Designing an antibody Fv against a molybdopterin synthase sulfur carrier subunit

The starting design is an antibody Fv that sits across strands and loops of the molybdopterin synthase sulfur carrier subunit from Euryarchaeota. Every structure and binding outcome here is computed, and none is measured.

Target sequence: MVKVKLFANFREIAGVREVEIDARDVYELLNKLVVEFPKMRELVFEGDRVREYVNIMVNEDLVRGNKDLSPSDVVAIFPPVSGGK

Starting design: VH: EVQLVESGGGLVQPGRSLTLSCGASGFTFSRKAMHWVRQAPGKGLEWVSGISASGSSTGYADSVKGRFIISRDNAKNSLYLHMRSLTAEDTALYYCAKSVMPTNPSDGTSKYWGQGTLVTVSS VL: QSVLTQPPSVSAAPGQKVAISCSGSTSEIGDNDVSWYQQFPGTAPKLLLYDDDKRPSGIPDRFSGSKSGTSATLGITGLQTGDEAVYFCSTEDLVLVILLFGGGTKLTVL

Modelled complex:
Amino acid sequence: MVKVKLFANFREIAGVREVEIDARDVYELLNKLVVEFPKMRELVFEGDRVREYVNIMVNEDLVRGNKDLSPSDVVAIFPPVSGGK
Amino acid sequence: EVQLVESGGGLVQPGRSLTLSCGASGFTFSRKAMHWVRQAPGKGLEWVSGISASGSSTGYADSVKGRFIISRDNAKNSLYLHMRSLTAEDTALYYCAKSVMPTNPSDGTSKYWGQGTLVTVSS
Amino acid sequence: QSVLTQPPSVSAAPGQKVAISCSGSTSEIGDNDVSWYQQFPGTAPKLLLYDDDKRPSGIPDRFSGSKSGTSATLGITGLQTGDEAVYFCSTEDLVLVILLFGGGTKLTVL
């Protein structure tokens, strides 16, 4: 089970700060996440594609494509950054 | 136990360069974002720069942007800060700090910072 | 200047309680988890709270945290003279790789 930390509107939809999901890679994890929390679908996906602006991190490193996961990995999901300098 | 040991501080003249180092142990360094934070005498904490776990992303405070370069060597568990064009306003105790988010819980320690290395910029 | 706003000082008698506020924007506090640090003179800051309200091992439960909207609060009950220190709030944005601090609040225990 991979630990998934949820932030901002993802946390609000799920009602929890984190969940555990059994997934072998990031895309499988995201698909399972939106099955469990259907209201997240429009935040994560645009059609069949992962939205460019969703920030997916694996072990405190930003990931832009699919990445294999192990049970010790921690995935964090953030909305788009609104206030950078 | 988590240990962060800063080194490389000292007295330098304005306009000169200095490289700080931080040796890390007791945690998986390559899975943690890292930061440099400084504290001028009698002042608060000022974030200087940060670097992602892989080193692929960096951030800089406006006051140091273009003058300082953060880097890391995950094979050596080391964090670096290359400081150029130093001024008296860079005089501070420089701390190496690890991210508290979003990894597995620590081993029960509240130790996320080193002891600091002093940089004094004076003519 | 500090991005997060804290009162410069608070005080109370031993055995009493205090609350230390930390405020900022939605992107600074609302969307990111708050950490609190305790700093005694001549020492490095020590992590006191993380994830808005969680305590590392060894931190007693008389230290507590909460967050509402864009305001976070550190609560300390049963004040002891050994709690006299400066307390900083902080937020971390891992995407931008930024770490923000409040200006610090000096706690005096009378």

Binder residues carry H: for the heavy chain or L: for the light chain, and target residues have no prefix. Numbering is sequential along each chain.

The heavy-chain binding loops (CDRs) gather around the target's Asn59, Glu60 and Asp61. CDR-L3 rests on a hydrophobic patch formed by Met57, Phe78 and Val81, while light-chain aspartates pair with Lys5, Arg11 and Arg17. Each design is made from, and compared with, the best so far, called the baseline.

Q: Is L:K54S + L:L94N likely to strengthen binding?

A: No, it probably weakens it greatly. In the baseline, L:Lys54 sits near the like-charged Arg17, and L:Leu94 in CDR-L3 lies against Met57 and Glu60. The variant cannot be placed reliably, so its contacts are unknown. A polar amide beside Met57 may cost more than easing the repulsion gains.

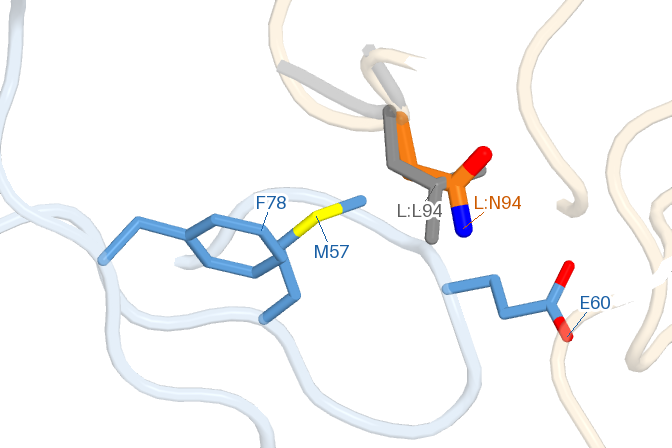
L:L94N is shown with Met57, Glu60 and Phe78, with the old side chain gray, the new one orange and target residues blue. The close-ups each come from a single predicted structure, whose polar contacts are dashed; the description keeps to bonds found in a majority of the models.

Q: Weaker or stronger in prediction: the binder with L:D52F + L:L94I?

A: Much weaker, with no dependable pose. Phenylalanine cannot keep the salt bridge from L:Asp52 in CDR-L2 to Arg17. Isoleucine branches closer to the backbone than leucine and may fit less well against Met57 and Glu60. Either mutation could be responsible.

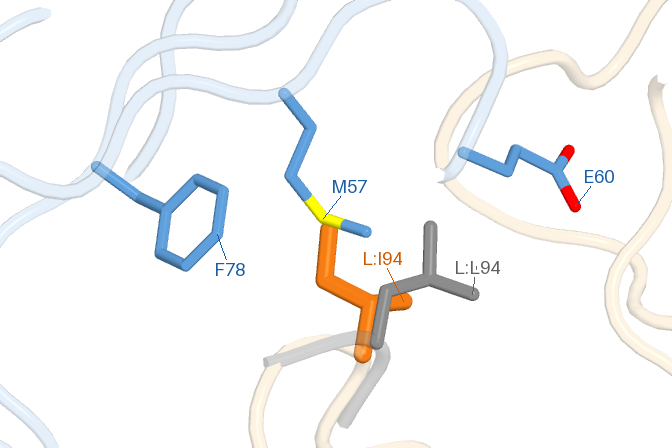
L:L94I is shown with Met57, Glu60 and Phe78.

Q: Which better describes the modelled H:T103S + L:V95P variant: a stronger binder than the baseline, or a weaker one?

A: A stronger binder, and it becomes the baseline. In CDR-H3, H:Thr103 rests on Glu60, whereas serine only grazes Lys5. L:Pro95 keeps valine's contacts with Asn55 and Phe78 and trades Val81 for Met57. Its ring may steady CDR-L3 on the hydrophobic patch, though the serine could also contribute.

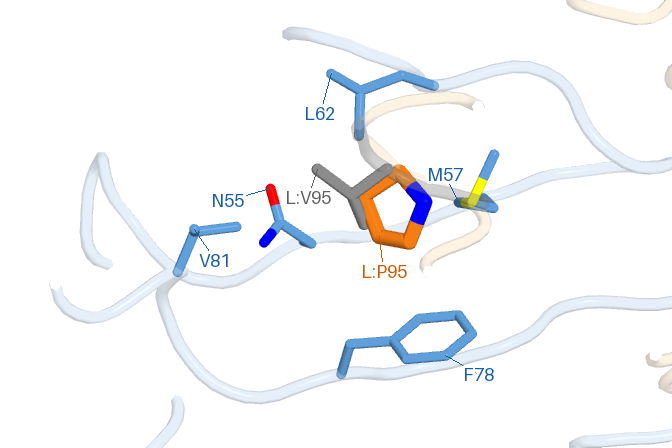
L:V95P is shown with Asn55, Met57, Leu62, Phe78 and Val81.

Q: Is H:R31Q + H:S103I likely to strengthen binding?

A: No, it probably weakens it. H:Arg31 in CDR-H1 lies against Asn59, hydrogen-bonds to Ser72 and forms a salt bridge with Asp73, whereas glutamine merely brushes Asn59 and Glu60. H:Ile103 gains packing against Glu60 and Val74, and the H:Pro102 backbone bonds to Lys5. The lost polar contacts may outweigh these gains, or isoleucine may carry its own cost.

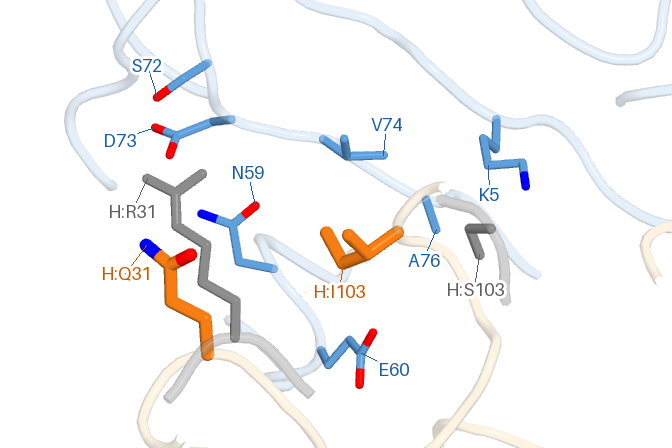
H:R31Q + H:S103I is shown with Lys5, Asn59, Glu60, Ser72, Asp73 and Val74.

Q: Weaker or stronger in prediction: the binder with H:A33I + H:A53S?

A: Stronger, and both mutations carry forward. The original alanines hydrogen-bond to Glu60 through their backbones, and those bonds survive. H:Ile33 adds packing against Glu60, while H:Ser53 in CDR-H2 adds side-chain bonds to the backbone of Asn59 and Glu60. Elsewhere, Glu60 gains a bond from H:Ser103 and loses its packing with L:Leu94. A closer fit around this target loop plausibly explains the gain.

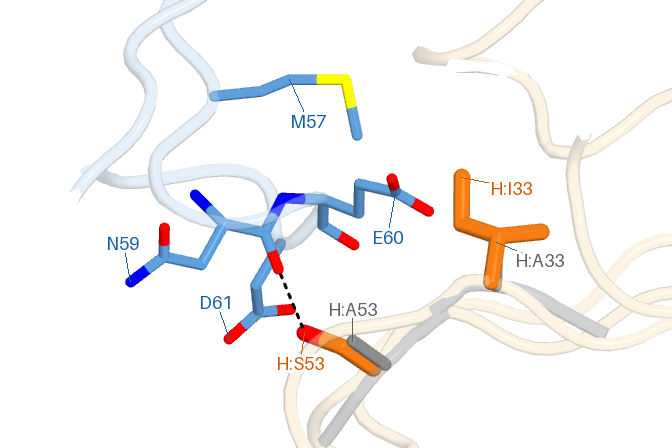
H:A33I + H:A53S is shown with Met57, Asn59, Glu60 and Asp61.

Q: Which better describes the modelled H:R31L + H:I33A variant: a stronger binder than the baseline, or a weaker one?

A: A far weaker one, whose position on the target is uncertain. Leucine cannot make arginine's polar links to Ser72 and Asp73, and alanine removes the bulk that H:Ile33 sets against Glu60. Earlier baselines dock with that alanine, so the damage may come from loosening both CDR-H1 positions at once.

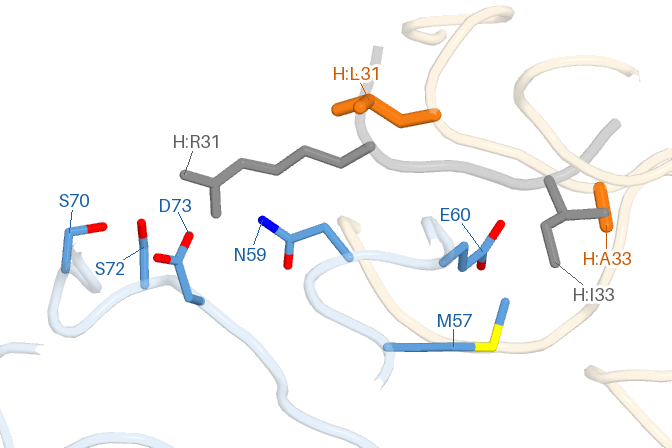
H:R31L + H:I33A is shown with Met57, Asn59, Glu60, Ser72 and Asp73.

Q: Is H:K32L + H:S52N likely to strengthen binding?

A: No, it probably weakens it severely. H:Lys32 lies along Glu60 and forms a salt bridge with it, while H:Ser52 hydrogen-bonds to Asp61. No trustworthy pose emerges for the variant. Leucine removes a countercharge to this acidic loop, and the larger asparagine may crowd it, but their effects cannot be separated.

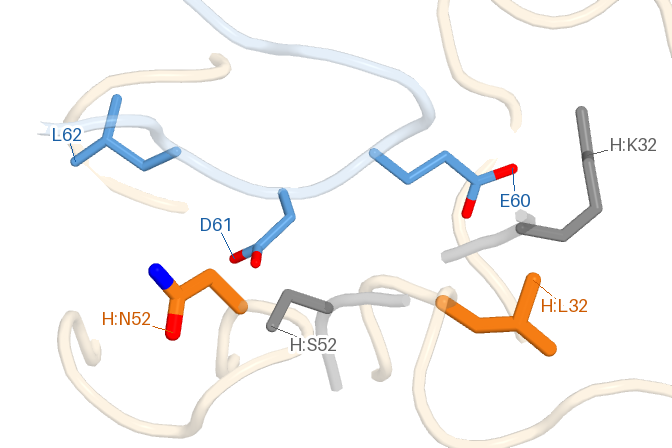
H:K32L + H:S52N is shown with Glu60, Asp61 and Leu62.

Q: Weaker or stronger in prediction: the binder with H:R31K + L:P95D?

A: Much weaker. H:Lys31 still touches Asn59 but, despite its charge, loses arginine's links to Ser72 and Asp73. L:Asp95 bonds to Asn55 and meets Phe78 and Val81, giving up proline's contact with Met57. The bond from H:Ser103 to Glu60 also disappears. One likely cost is stripping water from a carboxylate to place it on a hydrophobic surface.

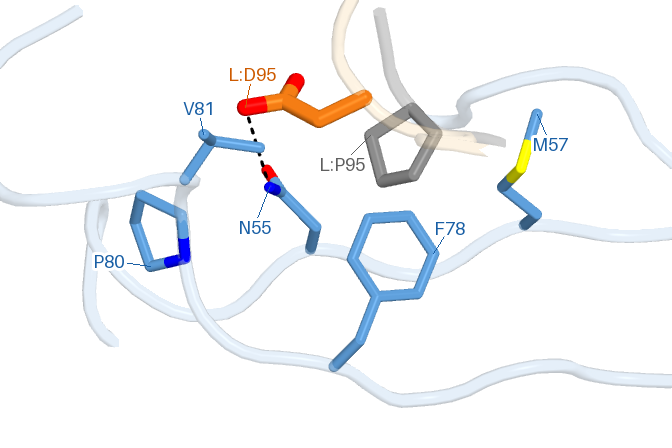
L:P95D is shown with Asn55, Met57, Phe78, Pro80 and Val81.

Q: Which better describes the modelled H:I33V variant: a stronger binder than the baseline, or a weaker one?

A: Neither; it is predicted to bind about equally, and the baseline stays. Valine preserves both the backbone bond to Glu60 and the packing against it, so isoleucine's extra carbon appears dispensable.

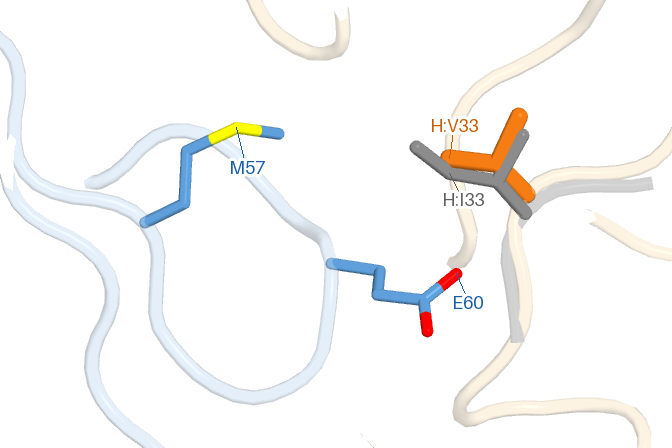
H:I33V is shown with Met57 and Glu60.

Q: Is H:G108L + L:L94Y likely to strengthen binding?

A: Yes, likely, and this design becomes the baseline. L:Leu94 by now lies against Met57 and Phe78, whereas tyrosine meets Phe7 and Phe78. An aromatic ring plausibly suits these phenylalanines on the target's strands. Neither glycine nor leucine at H:108 makes lasting target contact, although an indirect effect through CDR-H3 remains possible.

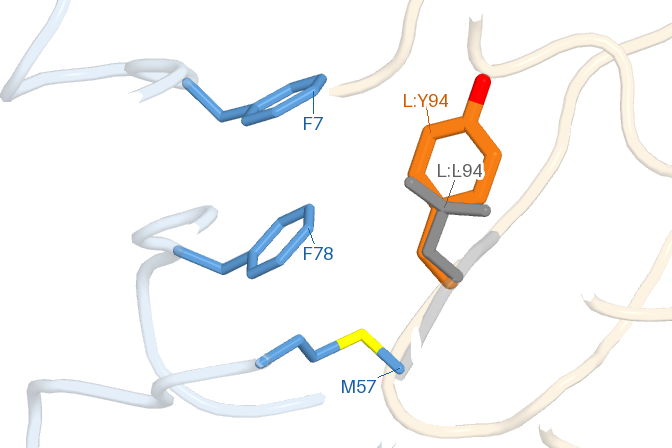
L:L94Y is shown with Phe7, Met57 and Phe78.

Q: Weaker or stronger in prediction: the binder with H:S103R + L:S27R?

A: Neither, so the baseline stands. H:Ser103 now only skims Lys3, Glu60 and Val74, and arginine there just grazes Lys3. In CDR-L1, L:Ser27 scarcely reaches Ser82, while L:Arg27 lies against Val81 and bonds to its backbone. The added contacts bring no evident net gain, perhaps because ordering a long, flexible side chain has a cost.

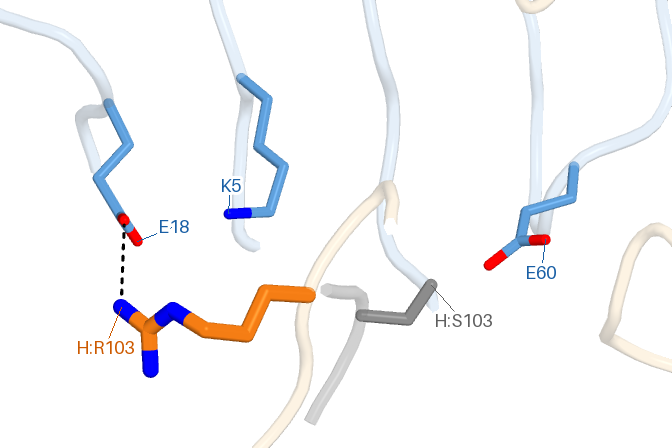
H:S103R is shown with Lys5, Glu18 and Glu60.

Q: Which better describes the modelled H:I33P + L:D31E variant: a stronger binder than the baseline, or a weaker one?

A: A far weaker one, which does not dock convincingly. Alanine, isoleucine and valine at H:33 all bond to Glu60 through the backbone, and proline, lacking an amide hydrogen, probably breaks that link. Lengthening L:Asp31, which rests on Ala8, may also disturb the fit.

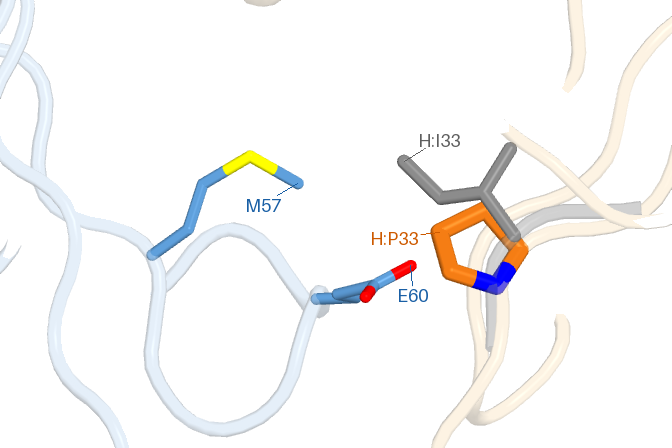
H:I33P is shown with Met57 and Glu60, with the variant overlaid on the baseline's pose.

Q: Is H:R31L + L:L96F likely to strengthen binding?

A: No, it is probably neutral, and neither mutation is kept. H:Leu31 stays against Asn59 but loses arginine's bonds to Ser72 and Asp73. L:Phe96 gives up leucine's packing with Val81 and only brushes Asn55 and Lys85. The arginine thus seems dispensable in this baseline, suggesting that the earlier losses on replacing it depend partly on the accompanying mutations or the surrounding sequence.

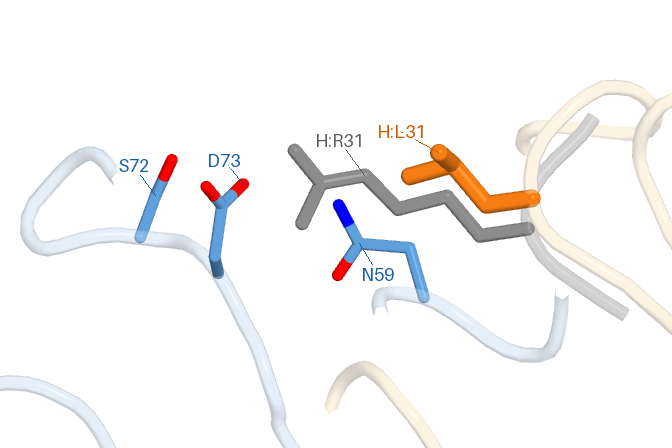
H:R31L is shown with Asn59, Ser72 and Asp73.

Q: Weaker or stronger in prediction: the binder with H:S53A + L:Y94F?

A: Neither, and the baseline is unchanged. H:Ala53 loses serine's hydroxyl bonds to Asn59 and Glu60 but keeps its backbone bond and packing with Glu60. A new bond from the H:Ser54 backbone to Asp61 may compensate. L:Phe94 meets Phe7 and Phe78 as tyrosine does, so neither hydroxyl looks essential.

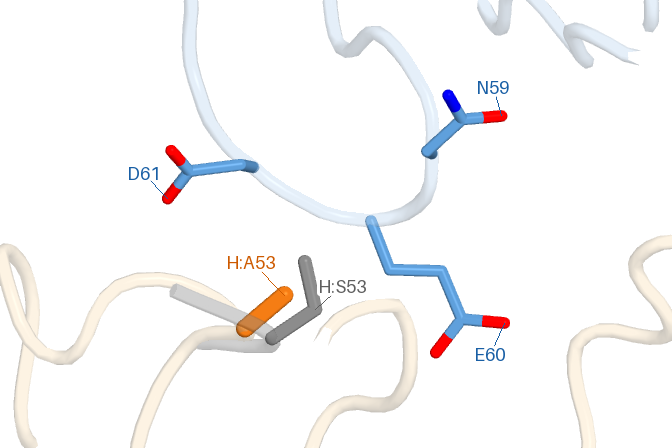
H:S53A is shown with Asn59, Glu60 and Asp61.

Q: Which better describes the modelled L:D93Q variant: a stronger binder than the baseline, or a weaker one?

A: A stronger binder, and the mutation is kept. Neither residue at this CDR-L3 position touches the target consistently, so direct contacts do not explain the gain. Elsewhere, H:Ser99 regains the bond to Glu60 seen in the starting design. Removing the charge may shift how the loops settle.

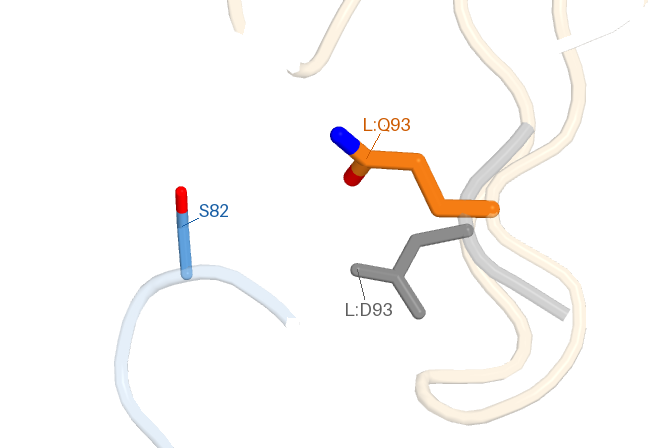
L:D93Q is shown with Ser82.

This last design is the best overall and is predicted to bind far better than the start. It carries H:A33I + H:A53S + H:T103S + H:G108L + L:D93Q + L:L94Y + L:V95P.

Final design: VH: EVQLVESGGGLVQPGRSLTLSCGASGFTFSRKIMHWVRQAPGKGLEWVSGISSSGSSTGYADSVKGRFIISRDNAKNSLYLHMRSLTAEDTALYYCAKSVMPSNPSDLTSKYWGQGTLVTVSS VL: QSVLTQPPSVSAAPGQKVAISCSGSTSEIGDNDVSWYQQFPGTAPKLLLYDDDKRPSGIPDRFSGSKSGTSATLGITGLQTGDEAVYFCSTEQYPLVILLFGGGTKLTVL

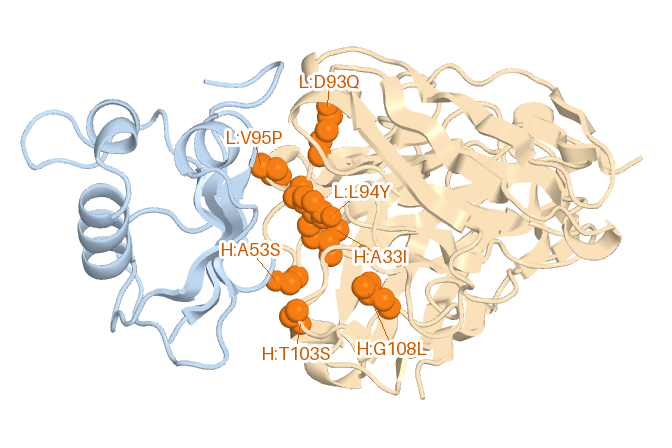
The whole final complex shows the target in pale blue, the binder in pale orange and the side chains that differ from the start as orange spheres.

The predictions favor a binder that encloses the target's acidic loop. Glu60 takes a positive charge from H:Lys32, a hydroxyl from H:Ser99 and backbone bonds from H:33 and H:53, while H:Ser54 and H:Ser56 bond to Asp61. Isoleucine or valine suits H:33, and a small serine or alanine suits H:53. Arginine at H:31 reaches Ser72 and Asp73, though leucine can be tolerated.

On the hydrophobic patch, the predictions favor an aromatic ring at L:94 against Phe7 and Phe78, proline at L:95 against Met57, Phe78 and Val81, and neutral glutamine over aspartate at neighboring L:93. Acidic L:Asp33 and L:Asp52 complement the basic patch of Arg11 and Arg17.

The changes to avoid are proline at H:33, aspartate at L:95, asparagine or isoleucine at L:94, and hydrophobic replacements for H:Lys32 or L:Asp52. Each appears only alongside another mutation, so these cautions are inferences about what weakens predicted binding.